Student: The target is the addiction module antitoxin RelB from Candidatus Peregrinibacteria: MAFRSSAKRDLARIARPLRRTILAACRDVFDDWAIGKPLRGPLSGYRMHRAGVYRILYAVRESASIEIVAIGHRKDIYERVTK

The starting minibinder is: MSKIKRKRREFIKFIKKTLASDLSKELQKEVIEKAYKLPEVVEPEDVNEIFKAYEEDDGDGDQVIAHLYYLLGKLEKAEQ

Folding the sequences together gives this model.
Amino acid sequence: MAFRSSAKRDLARIARPLRRTILAACRDVFDDWAIGKPLRGPLSGYRMHRAGVYRILYAVRESASIEIVAIGHRKDIYERVTK
Amino acid sequence: MSKIKRKRREFIKFIKKTLASDLSKELQKEVIEKAYKLPEVVEPEDVNEIFKAYEEDDGDGDQVIAHLYYLLGKLEKAEQ
């Protein structure tokens, strides 16, 4: 299981009760990377998994290893990751 | 040149207003249609990518939102 530095910072900003829920959703991605949707265009190569109003963006590397790239509210995350 | 800069500024304002709102399927379609009418401001290839994202039938607009932020960045750079 790997979190990019940006995703670790994202998690640290999230209140503890919600953080547990989001980590459980991250675990589901690690158990089966195919549960998220592939993204297109500027985010091509990433997949997105929903956790309520939050989004978990991740990449699938060689040998199906997974890196969580960003975690954020649907209203905020896409501005951050398309800069 | 002045005319193109004015059209770009107006379209940037429109995209920002759109992103601040609830991005309904109807509004997504409106943005795409306006973009296709402005080939001197927005390259058709970029609009095609947004249209493909719109055609994905999930209804939440995540991919359109991501493309609009990307397009906004390109347009703001062109304002320099």

Where do they meet?

Tutor: The site spans the target's K37–L43 loop, strand residues M48, R50 and R55, and a stretch from R74 to K83. It is rich in positive charge, with greasy surfaces at L39, P42, L43 and Y78. The binder presents helix 3, an acidic loop and helix 4. All structures and binding effects here are computed, not measured.

Student: What does D62E do in the binder's helix 4?

Tutor: It is predicted to weaken binding. D62 pairs with target R55, hydrogen-bonds to Y78 and rests against M48 and Y78. Glutamate keeps the charge, yet no reliable pose emerges, suggesting that side-chain length matters.

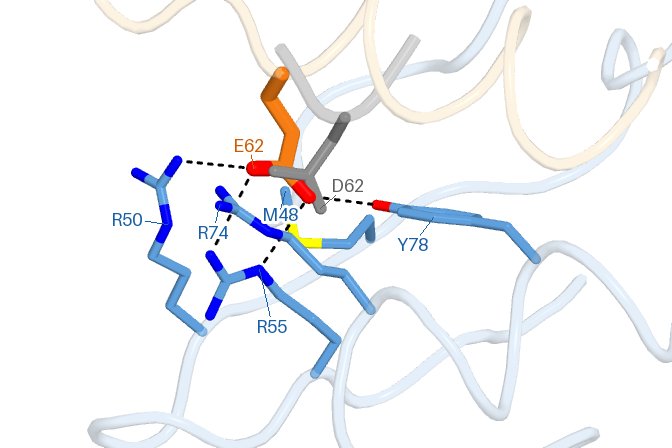
D62E near target M48, R55 and Y78, with the old side chain gray, the new one orange and target residues blue. These views use one predicted model apiece and draw its polar contacts as dashes; the discussion ignores those that don't recur across predictions.

Student: And K52E/A53G/D62R?

Tutor: Predicted affinity falls, and the placement becomes uncertain. Binder E52 could relieve repulsion with target R40, but R62 puts positive charge where target R55 had an acidic partner. Glycine may also loosen helix 3.

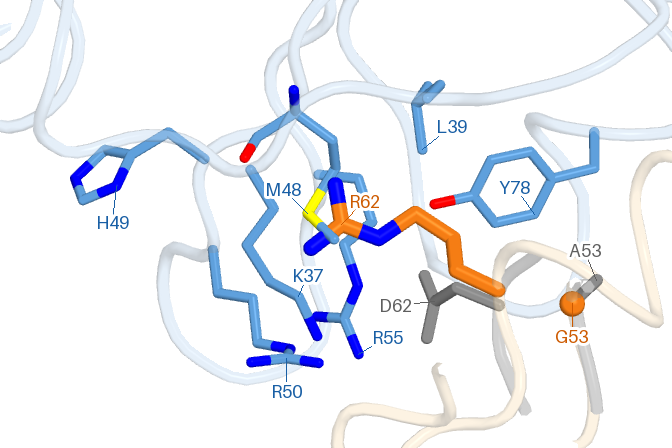
D62R and A53G overlaid on the baseline pose, near target M48, R50 and R55.

Student: How about D60G/D62Q/A66Y?

Tutor: This candidate comes out behind in the prediction, with no settled pose. It removes acids that pair with target R50 and R55, and tyrosine may crowd the spot where alanine meets target Y78.

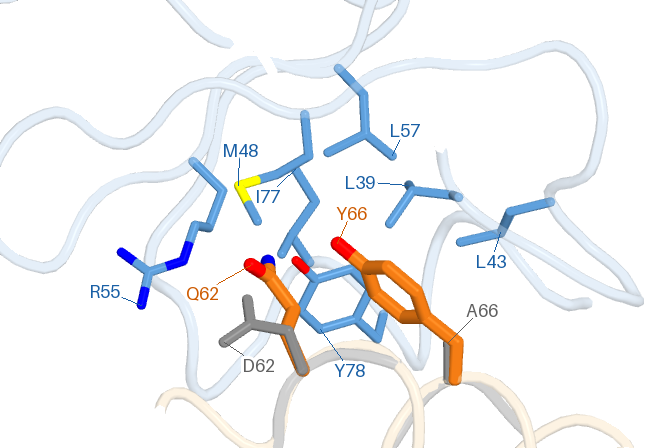
A66Y and D62Q overlaid on the baseline pose, near target L43, R55 and Y78.

Student: What about E49Q/D62S/A66G?

Tutor: These changes are predicted to diminish binding, and the docking is unresolved. They remove the charges facing target R40 and R55 and the methyl against Y78; any of those losses could matter.

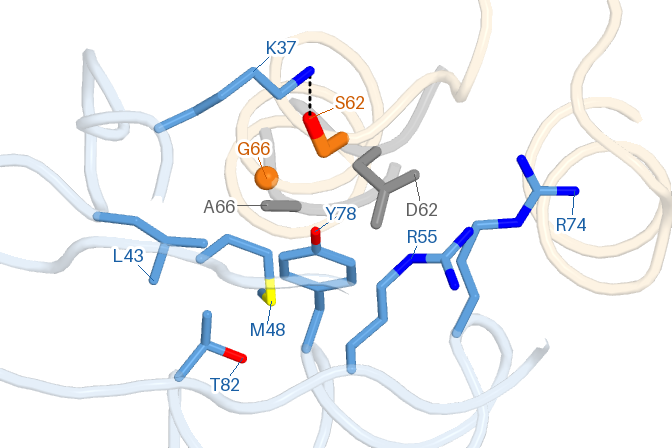
D62S and A66G near target M48, R55 and Y78.

Student: What happens with Y69F?

Tutor: Predicted affinity holds about level. Phenylalanine lies against target Y78 and E79 as tyrosine does, so the hydroxyl seems dispensable. Binder S21 gains a backbone hydrogen bond with target K75, but the baseline stays.

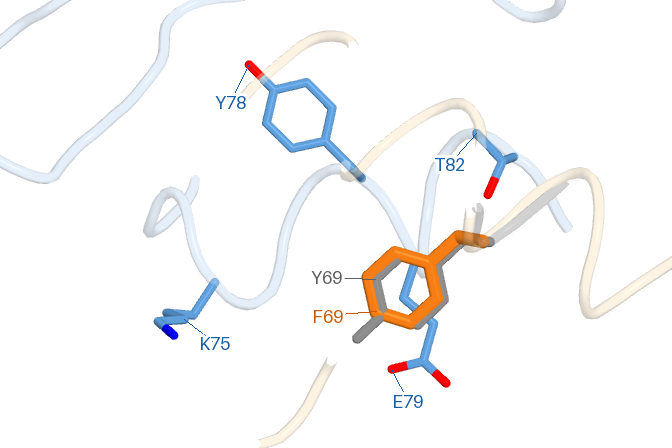
Y69F beside target Y78 and E79.

Student: And K52R/D58G/A66D?

Tutor: Binding is predicted to weaken, without a dependable pose. Position 52 stays positive beside target R40, D58's salt bridges to target K37 and R50 go, and a charge lands in greasy surroundings at 66, probably a poor match.

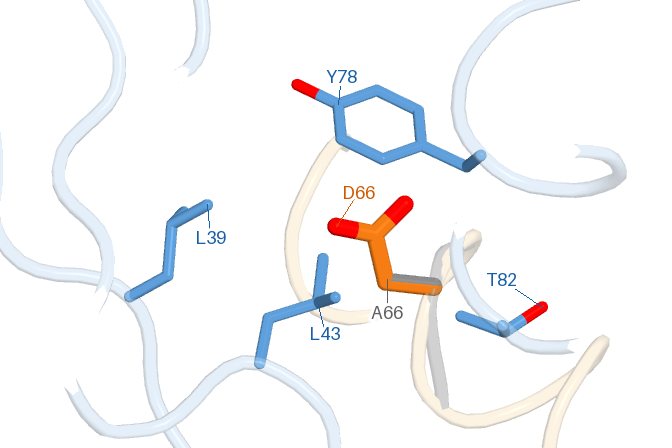
A66D overlaid on the baseline pose, near target L39, L43 and Y78.

Student: What does Y69M give?

Tutor: A fall in predicted affinity, and an uncertain arrangement. In this baseline, flexible methionine may support target Y78 and E79 less well than a flat ring.

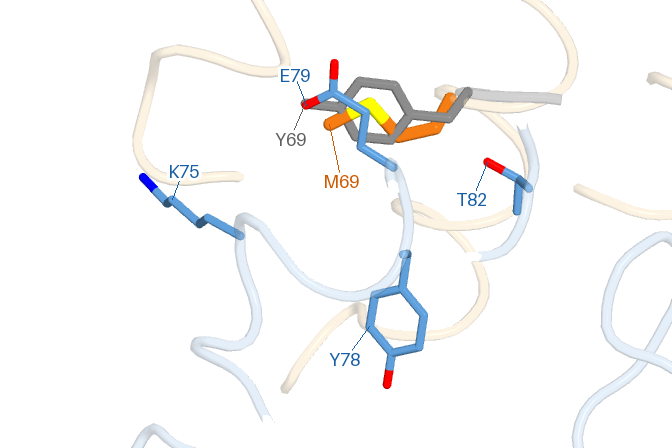
Y69M near target Y78 and E79.

Student: How does E56Y/Q63H/Y70M fare?

Tutor: About even in the prediction, so it is not kept. Binder Y56 trades a salt bridge with target R40 for packing on K37 and R40 and hydrogen bonds to R40 and P38's backbone. H63 keeps glutamine's bond to the target's R40 backbone but loses the one to P38. M70 still covers target P42.

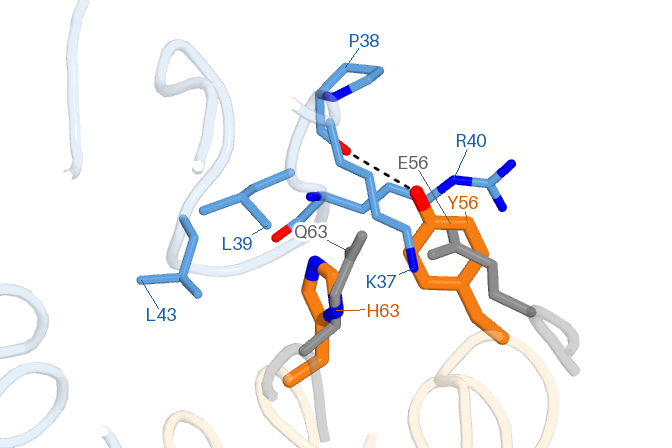
Q63H and E56Y beside target K37, P38, L39 and R40.

Student: And Y70F?

Tutor: Predicted binding is essentially unchanged, and the baseline stands. Either ring sits on target P42, suggesting that nonpolar surface is what counts there.

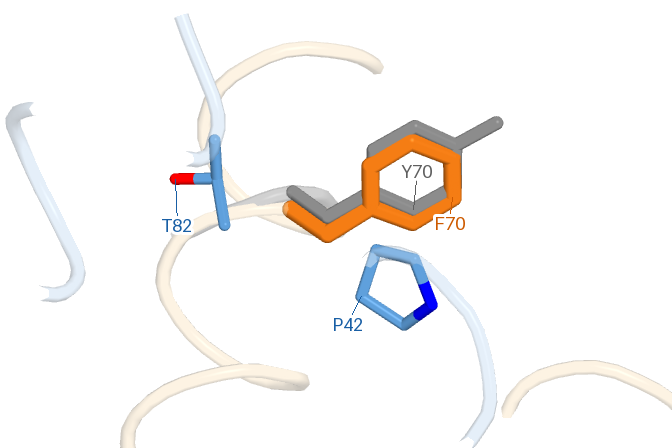
Y70F near target P42 and T82.

Student: What about E49R/D60K/A66T?

Tutor: The prediction puts it behind, with no trustworthy pose. Acids paired with target R40 and R50 turn positive, which plausibly causes repulsion. Threonine's own effect cannot be separated out.

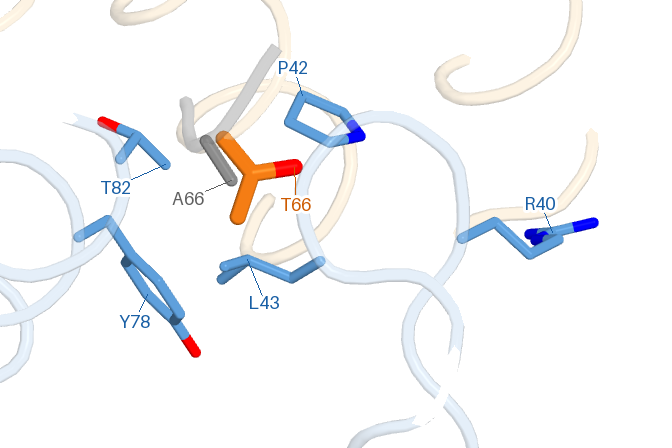
A66T near target P42, L43 and Y78.

Student: And D60N/Q63D/A66S?

Tutor: Predicted affinity drops, and the binder finds no clear placement. N60 lacks the charge for target R50, D63 lacks glutamine's hydrogen-bond donor for the target's loop backbone, and S66 adds polarity beside target Y78. Each might contribute.

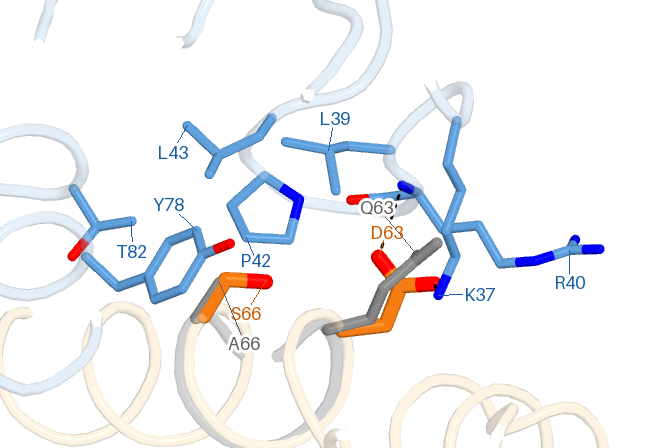
Q63D and A66S near target L39, R40 and Y78.

Student: What does Q63H do alone?

Tutor: It is predicted to diminish binding, leaving the pose in doubt. Glutamine bonds to the backbone of target P38 and R40. Histidine is tolerated alongside E56Y/Y70M, perhaps because binder Y56 takes over the P38 bond.

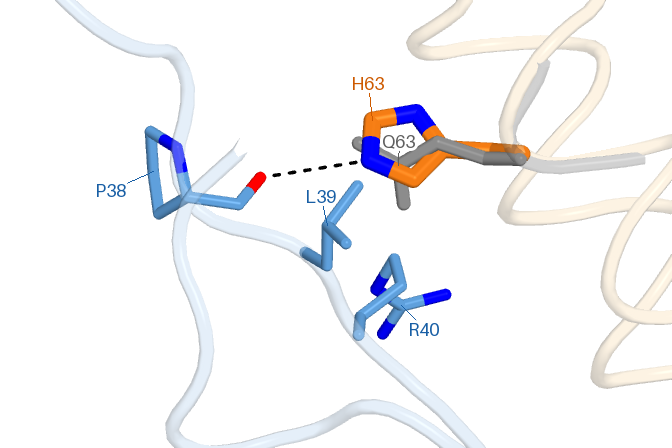
Q63H beside target P38, L39 and R40.

Student: How about G73N?

Tutor: That is predicted to strengthen binding, and it becomes the baseline. Glycine has no steady contact, while asparagine just brushes target T82 and K83. Such light contact explains little; replacing glycine might also steady helix 4.

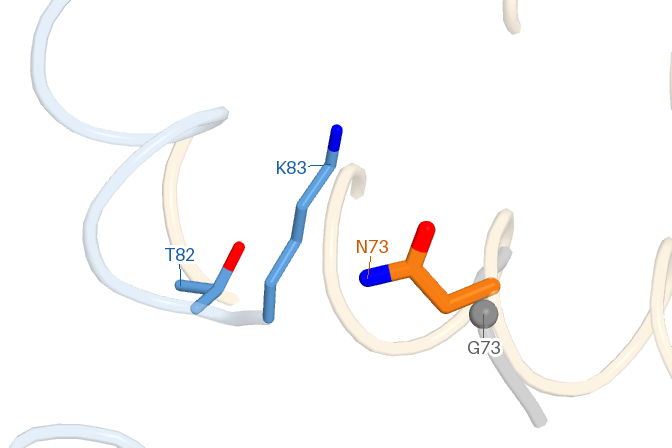
G73N near target T82 and K83.

Student: What about D22L/D60S/I65V on that baseline?

Tutor: Predicted affinity falls sharply, with no convincing pose. Here binder D22 pairs with target K75, and D60 with R50 and R55. Losing both acids is a likely cause, though valine also offers target Y78 less surface.

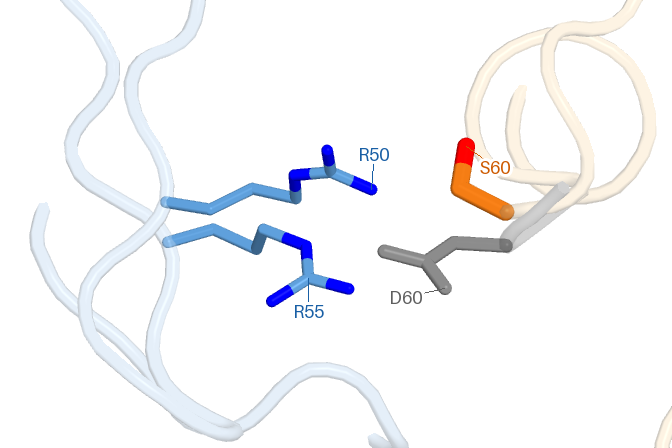
D60S near target R50 and R55.

Student: And A66V?

Tutor: It is predicted to boost binding and is carried forward. Alanine touches only target Y78; valine also reaches P42 and L43, apparently filling a greasy hollow, although binder Q63 and H67 lose some packing. The earlier substitutions at 66 all came with other changes, so they say little about this position alone.

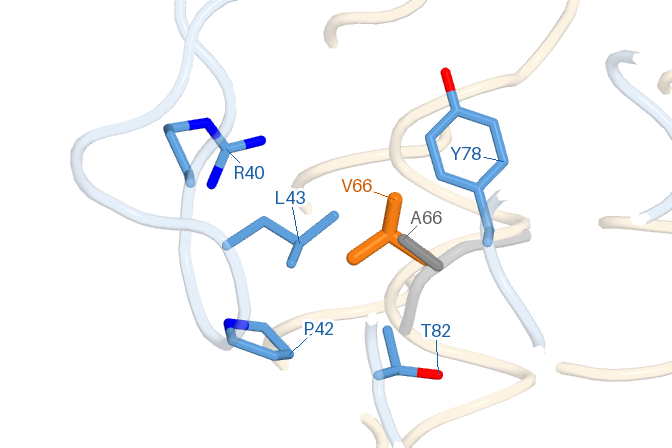
A66V among target P42, L43 and Y78.

Student: What does G61E/I65G/Y69G do?

Tutor: It comes out ahead in the prediction and is kept. Where glycine made no steady contact, binder E61 forms salt bridges with target R55 and R74 and hydrogen-bonds to Y78. G65 only grazes target Y78, and G69 gives up the ring's packing but makes a backbone hydrogen bond with target T82.

The pose shifts: binder D57 and D60 gain salt bridges to target R40 and K37 respectively, while those of D22 to K75, D58 to K37 and D60 to R55 disappear. Removing bulk may let helix 4 settle differently, but no change can take sole credit.

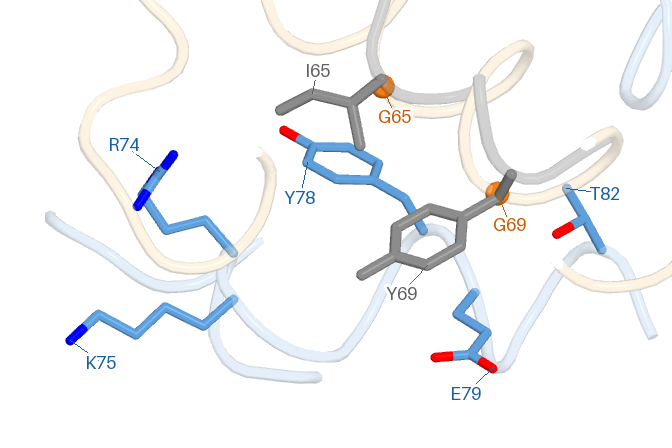
Y69G and I65G near target Y78, E79 and T82.

Student: Which design is best overall?

Tutor: The one carrying G61E/I65G/A66V/Y69G/G73N. Its interface is confidently modelled, and its predicted binding is far stronger than the start's. Its sequence is: MSKIKRKRREFIKFIKKTLASDLSKELQKEVIEKAYKLPEVVEPEDVNEIFKAYEEDDGDEDQVGVHLGYLLNKLEKAEQ

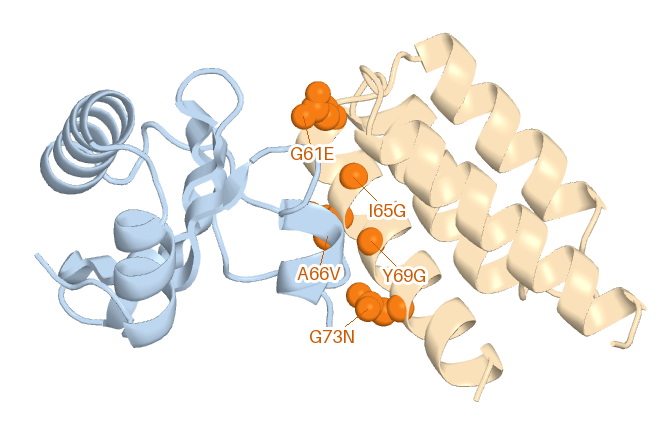
The final complex, with the target pale blue, the binder pale orange and the changed side chains as orange spheres.

Student: So what does this target want?

Tutor: The predictions favor acids at binder positions 57 and 60–62, facing target K37, R40, R50, R55 and R74, with aspartate preferred to glutamate at 62. They favor glutamine at 63 for the target's loop backbone, valine at 66 against L39, P42 and L43, and nonpolar surface at 70 over P42. Binder N73 ends up hydrogen-bonding to target T82 and the E79 backbone. Glycines at 65 and 69 are supported only as a pair alongside E61.

Avoid neutralizing or reversing the acids at 60 and 62, though that evidence comes from combined changes. The predictions also disfavor methionine at 69 in the starting pose, and histidine at 63 on its own.